User: The target is the UPF0102 protein H0V00_01605, from the Terrabacteria group. Where does this 63-residue minibinder sit on it?

Target: MTRTARQGLGAAGERLARRHLEEQGFTFLAANWRYAGGELDLVMRDGDVLIFVEVKTRRGERLGAAEESLTPVQAGRLLRAAQLFLAARPEFADTFWRIDLMAITLGPSGAVSRLTHIPNAVQSP

Starting binder: MFTEEDREEIREARREKRRTQKELREELREAGVSEGAIERRLEQLRRQFNGMAERYSRAVDAR

Predicted complex (target, then binder):
């Protein structure tokens, strides 16, 4: 898969995830945030809570449990990125936050075949 | 049942946790965060990481 095709699939998934969450009443803060080697797909708000959303997008009809869960390594990378985001924004020093996972499967036409939102995919303290 | 892939996942995750703590401490100091607040954030990170590792281990044992 070329870099452009990979970027296109991920970008499509992120746009779909953002639209879905906005329809649920979340507000958008940032996409594709990168700092100090940390990466965050989406940063949203639900009222007073910051939500860091990891988006996993794939094509096909088959869903694996791996796409609907986070491994310890993946969770660790997201925890680091979330903490870096918070450090860069002092206004969020006392803000509640969590990490969610959104798994999106696209069908042959590019339409959403399945969307699964897993709140608190990394256990909050 | 733990496979070699499961063990490698845990080992890599521990390396990631160590790197994260070091890097986060440095970034927070540079941002002017107090040492007390830094330690609270690092403790939170350790608890969340440990919780995820424990959940992963239980899921693996249930297979």
């Amino acid at each position: 898969m070329t870099r452009t095709a990979r970027q296109g699939l991920g970008a499509a998934g992120e746009r779909l995830a953002r639209r879905h969450l906005e329809e649920q009443g979340f507000t958008f803060l940032a996409a594709n945030w990168r700092y100090a080697g940390g990466e965050l797909d989406l940063v949203m708000r639900d009222g007073d809570v910051l939500i860091f959303v990891e988006v996993k997008t794939r094509r096909g009809e088959r869903l694996g449990a791996a796409e609907e869960s986070l491994t310890p390594v993946q969770a660790g990378r997201l925890l680091r990125a979330a903490q870096l985001f918070l450090a860069a924004r002092p206004e969020f020093a006392d803000t509640f936050w969590r990490i969610d996972l959104m798994a999106i499967t696209l069908g042959p036409s590019g339409a959403v075949s399945r969307l699964t939102h897993i709140p608190n995919a990394v256990q909050s303290p | 049942m733990f496979t070699e892939e499961d063990r490698e996942e845990i080992r890599e995750a521990r390396r990631e946790k160590r790197r994260t703590q070091k890097e986060l401490r440095e970034e927070l100091r540079e941002a002017g965060v107090s040492e007390g607040a830094i330690e609270r954030r690092l403790e939170q990170l350790r608890r969340q990481f440990n919780g995820m590792a424990e959940r992963y281990s239980r899921a693996v044992d249930a297979r």

Model: Its two helices lie against the target's helix from Pro72 to Ala87, also reaching the target's Tyr35 and its tail, Val122 to Pro125. All structures and binding effects described here are computed, not measured.

User: What happens with serine in place of the binder's Glu16 and glutamate in place of its Phe49?

Model: The pair is strongly disfavored by the calculation. Glu16 lay against target Gly76 and Arg77, and Phe49 covered target Gly76 and Leu79. The variant cannot be placed reliably. Burying a charge where the ring sat may be costly, but either mutation could be responsible.

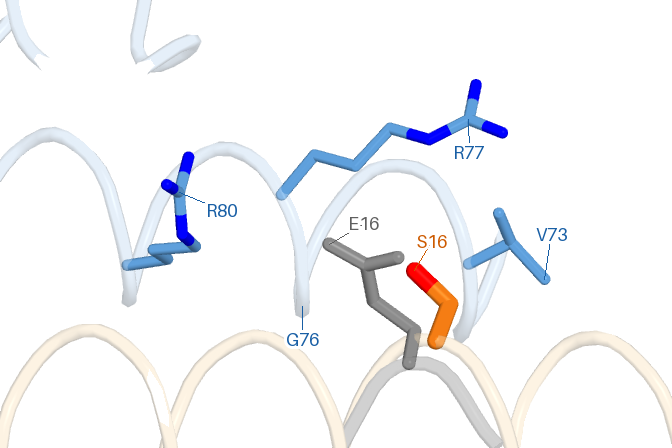
Serine (orange) in place of Glu16 (gray), overlaid on the earlier pose, with target Val73, Gly76, Arg77 and Arg80 in blue. Throughout, dashed lines are the polar contacts of just the one model drawn; the description keeps to bonds found in a majority of the models.

User: And isoleucine in place of Met52?

Model: It is predicted to stabilize the complex and enters the working design. Isoleucine keeps methionine's contacts with target Ala75 and Val122 and adds target Pro72. A stiffer, branched side chain probably fits this nonpolar patch better.

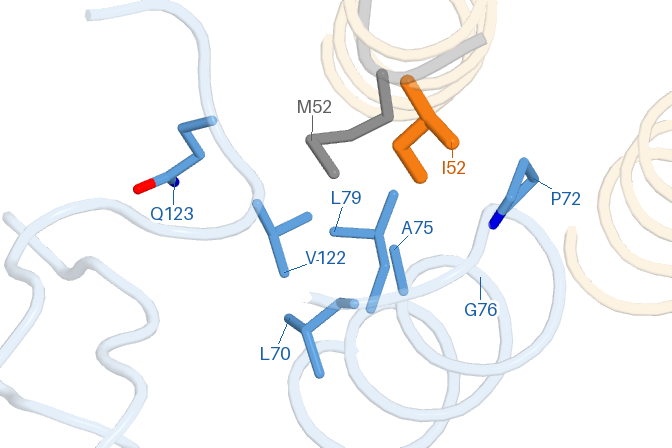
Isoleucine in place of Met52, near target Pro72, Ala75 and Val122.

User: What about valine in place of Ile10?

Model: That is expected to reduce affinity, so Ile10 stays. Isoleucine touches target Pro72 in the working design, whereas valine, one carbon smaller, apparently falls short.

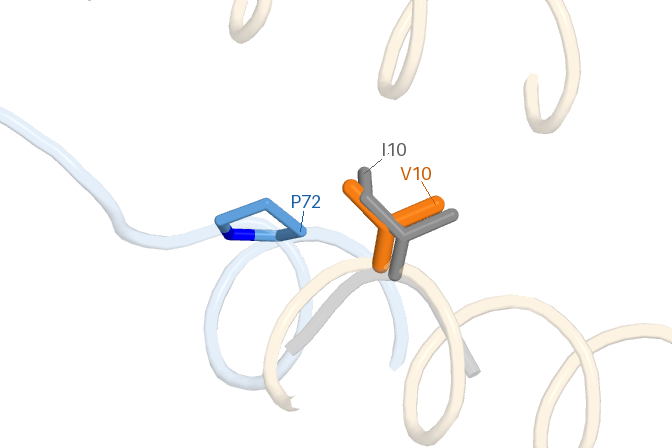
Valine in place of Ile10, with target Pro72.

User: Aspartate in place of Glu12?

Model: It is predicted to be very harmful. Both acids touch target Val73, but binder Glu16 loses a salt bridge to target Arg80, and binder Leu45 leaves target Leu79 and Gln83. The shorter side chain may shift how the binder sits.

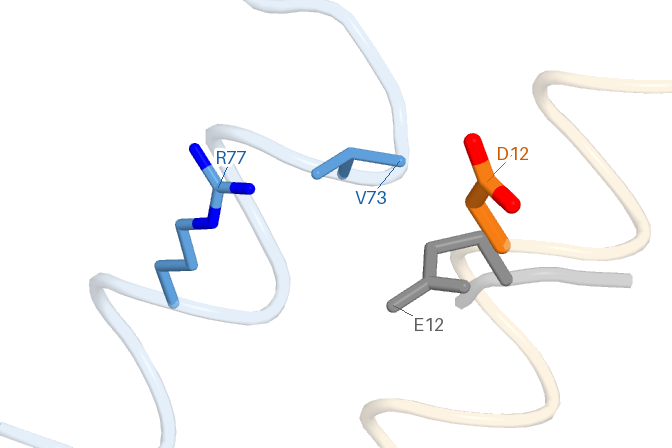
Aspartate in place of Glu12, with target Val73 and Arg77.

User: How does glutamine in place of Glu16 fare?

Model: The calculation favors it, and it is kept. Glutamine still rests on target Gly76 but gives up the salt bridge to target Arg80. The contacts don't explain the gain, though a neutral amide may be easier to bury.

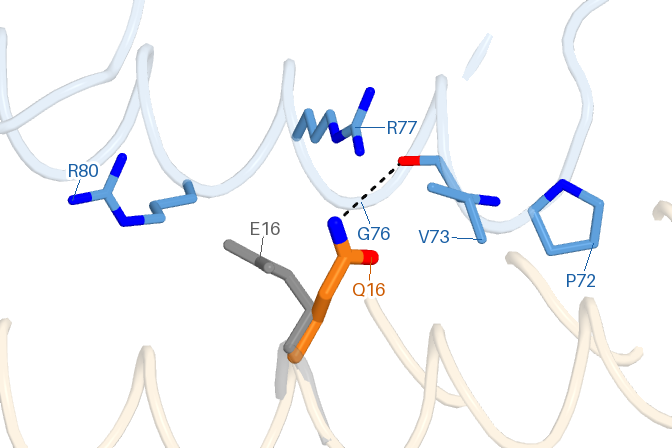
Glutamine in place of Glu16, near target Val73, Gly76 and Arg80.

User: And leucine in place of Glu23?

Model: This step is predicted to destabilize the complex and is dropped. A salt bridge to target Arg80 is traded for contact with target Leu84. Binder Arg19 also ends up near that arginine, so the acid probably helps balance the local positive charge.

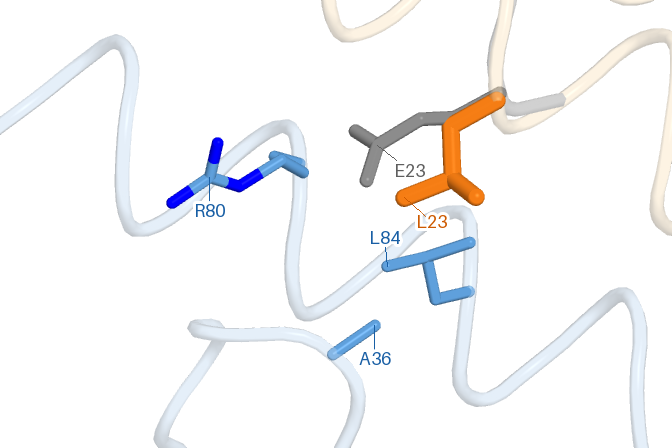
Leucine in place of Glu23, with target Ala36, Arg80 and Leu84.

User: What about proline in place of Glu9 with methionine in place of Ala13?

Model: Together they are expected to enhance affinity, and both are carried forward. Glu9 hydrogen-bonded to target Thr71 and the backbone of target Val73, while proline only grazes target Pro72 and Val73. Methionine, like alanine, meets target Pro72, which binder Ile10 now leaves. The larger side chain may cover that ring better, but neither mutation can be credited alone.

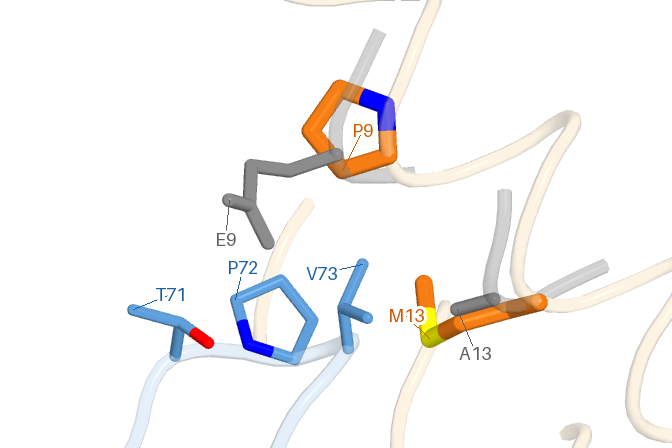
Proline in place of Glu9 and methionine in place of Ala13, with target Thr71, Pro72 and Val73.

User: Tyrosine in place of both Glu27 and Leu28?

Model: The calculation disfavors the pair, and neither is kept. Position 27 loses its hydrogen bond and packing with target Tyr35, moving to target Ala87 and Ala88 and bonding to the former's backbone. Position 28 still touches target Ala87. The new contacts may not repay the lost ones.

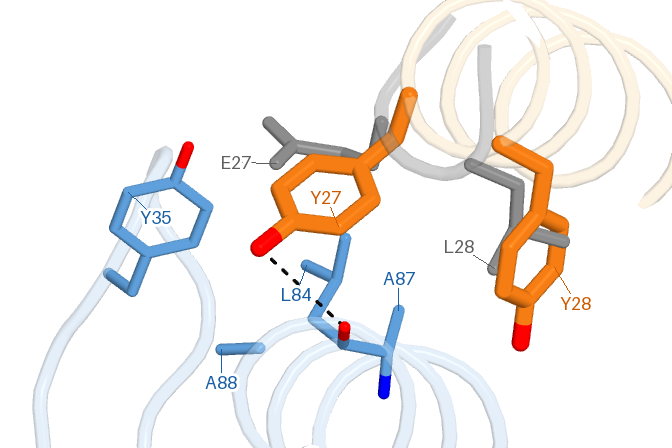
Tyrosines in place of Glu27 and Leu28, with target Tyr35, Ala87 and Ala88.

User: What does leucine in place of Met13 do?

Model: It is predicted to be helpful and joins the working design. Both residues lie against target Pro72, but leucine may lose less freedom in doing so. Elsewhere, binder Arg19 gains a hydrogen bond to the target backbone at Ala36, while binder Arg55 loses one at target Ala121.

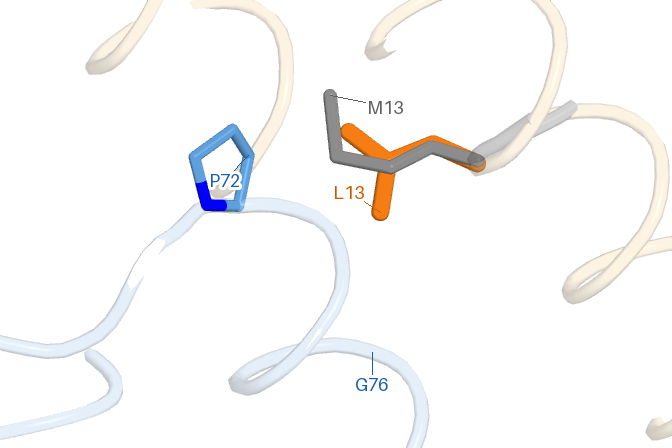
Leucine in place of Met13, with target Pro72 and Gly76.

User: Asparagine in place of Glu12, plus aspartate in place of Glu27?

Model: This step is expected to reduce affinity sharply. Position 12 lets go of target Val73, and position 27 leaves target Tyr35 for target Ala36 and a salt bridge with target Arg80. Both replacements are shorter and less suited to helices, which may matter, though their effects can't be separated.

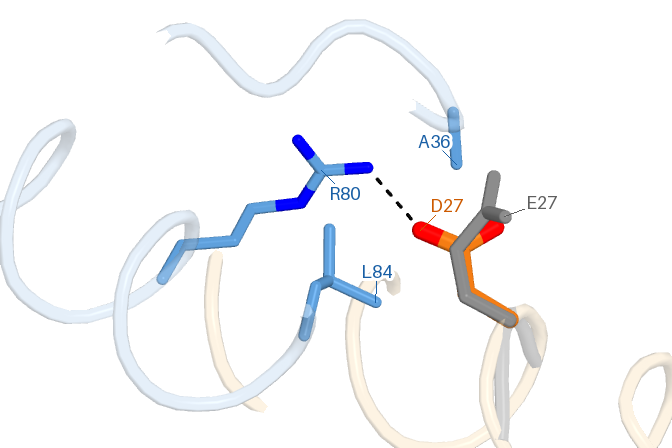
Aspartate in place of Glu27, with the earlier binder overlaid on the new pose, near target Ala36, Arg80 and Leu84.

User: And proline in place of Arg41?

Model: It is predicted to be harmless, but brings no gain, so arginine stays. The hydrogen bond to target Gln83 disappears with nothing replacing it, which suggests it contributes little.

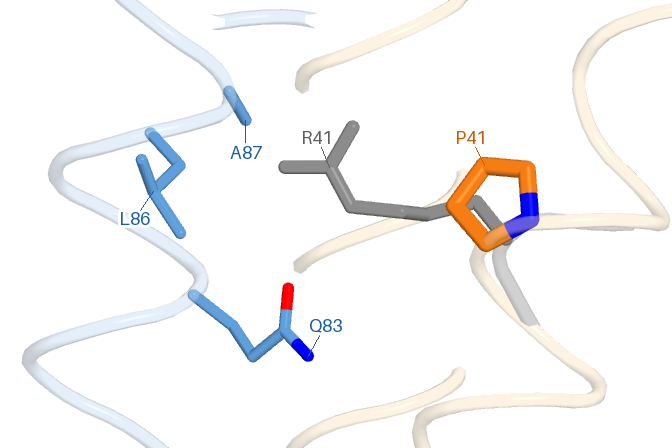
Proline in place of Arg41, with target Gln83, Leu86 and Ala87.

User: How about asparagine in place of Leu24?

Model: It is predicted to destabilize the complex greatly. Leucine sits against target Gln83, whereas asparagine only brushes target Gln83, Leu84 and Ala87. Binder Arg41 and Gln48 also lose their hydrogen bonds to that glutamine. Leucine's nonpolar bulk probably holds this region together.

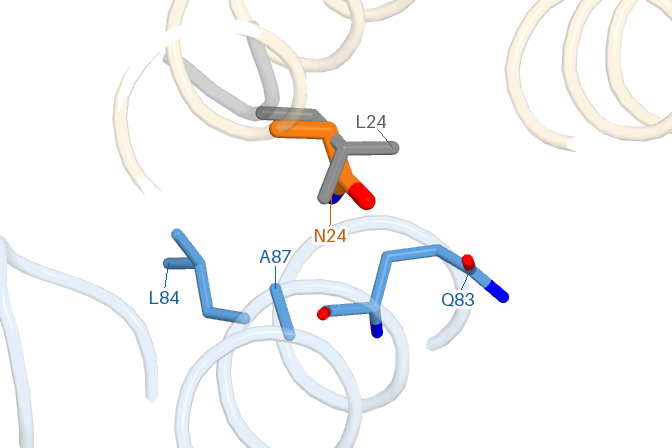
Asparagine in place of Leu24, with target Gln83, Leu84 and Ala87.

User: Phenylalanine in place of Leu13, together with glycine in place of Arg19?

Model: The calculation strongly disfavors them. Phenylalanine still meets target Pro72. Glycine makes no lasting contact, removing both the bond to target Ala36 and a positive charge near target Arg80. The ring may be too bulky, or glycine may loosen the helix.

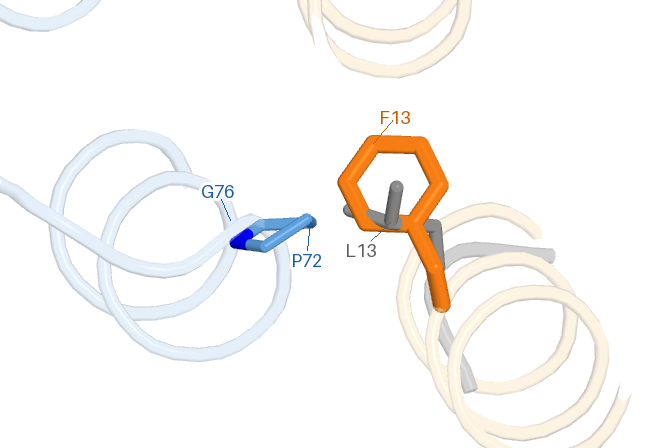
Phenylalanine in place of Leu13, with target Pro72 and Gly76.

User: What about methionine in place of Arg19, on its own?

Model: Predicted affinity is about unchanged, and Arg19 remains. Methionine gives up the bond to target Ala36 but lies against target Arg80 without charge repulsion. These effects may cancel, so that bond seems replaceable.

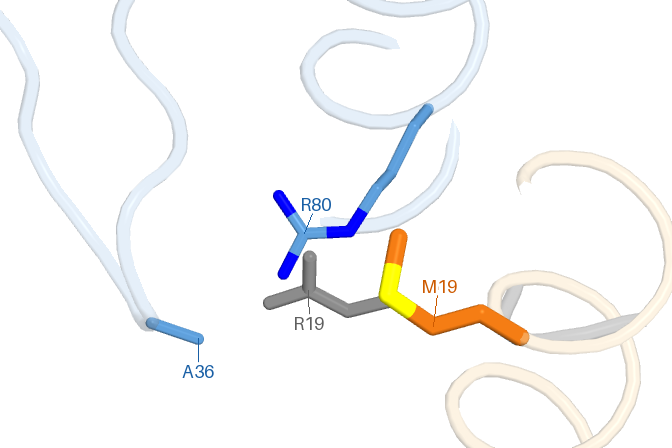
Methionine in place of Arg19, with target Ala36 and Arg80.

User: Glutamine in place of Pro9?

Model: The calculation is essentially indifferent, so proline stays. Glutamine makes fuller contact with target Pro72 and Val73 and bonds to the latter's backbone, yet contacts at this edge seem to add little.

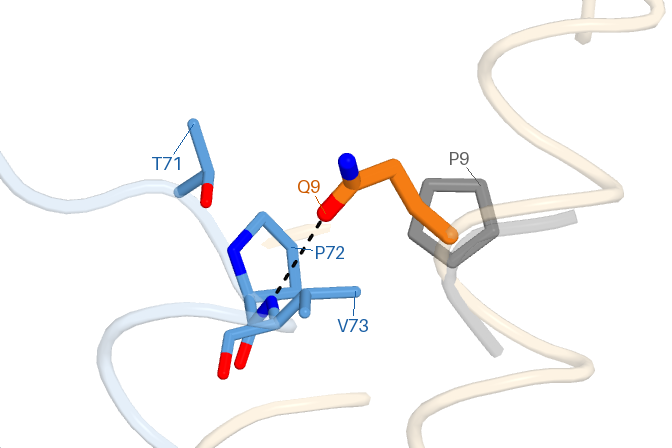
Glutamine in place of Pro9, with target Thr71, Pro72 and Val73.

User: And isoleucine in place of Arg41?

Model: That mutation is predicted to be very harmful. The hydrogen bond to target Gln83 becomes a faint touch, but proline lost that bond without penalty. Binder Leu45 also leaves target Gln83, and binder Arg19 leaves target Ala36, hinting at a wider shift. The local contacts don't explain it.

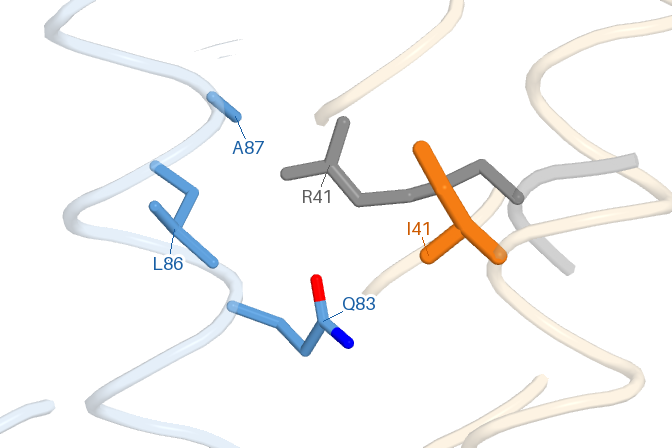
Isoleucine in place of Arg41, with target Gln83, Leu86 and Ala87.

User: What happens with leucine in place of Arg55?

Model: It is predicted to be neutral and is not adopted. Arginine rests on target Gln123, which leucine hardly reaches, so this contact is probably minor.

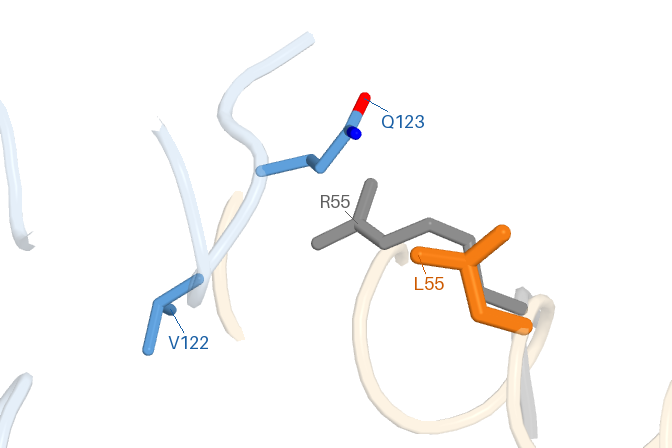
Leucine in place of Arg55, with target Val122 and Gln123.

User: Which design comes out best overall?

Model: The one with proline in place of Glu9, leucine in place of Ala13, glutamine in place of Glu16 and isoleucine in place of Met52. The calculation strongly favors it over the start, and its interface is predicted with confidence.

Final binder: MFTEEDREPIRELRRQKRRTQKELREELREAGVSEGAIERRLEQLRRQFNGIAERYSRAVDAR

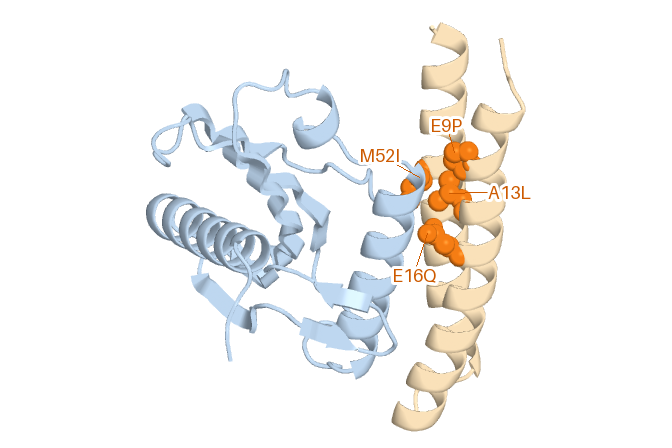
The final complex, with the target pale blue, the binder pale orange and side chains that differ from the start as orange spheres.

User: So what does this target want from a binder?

Model: The predictions favor medium-sized aliphatic side chains around target Pro72: leucine at binder position 13 and isoleucine at 52, which also reaches target Ala75 and Val122. Over target Gly76, they prefer neutral glutamine to glutamate at 16, alongside binder Phe49, which is never changed alone. Farther along, they favor leucine at 24 against target Gln83, and binder Leu45 loses contact with that same residue in several strongly disfavored variants.

Among the binder's polar residues, they favor keeping glutamate at 12 against target Val73, at 23 paired with target Arg80 and, less certainly, at 27 beside target Tyr35. Binder positions 9, 19 and 55 allow some variation, while 41 accepts proline but not isoleucine.

The predictions argue against shortening the side chains at 10 or 12, removing the acid at 23 or putting a small polar residue at 24. On the weaker evidence of paired mutations, they also discourage a charge at 49, tyrosines at 27 and 28, and phenylalanine at 13 with glycine at 19.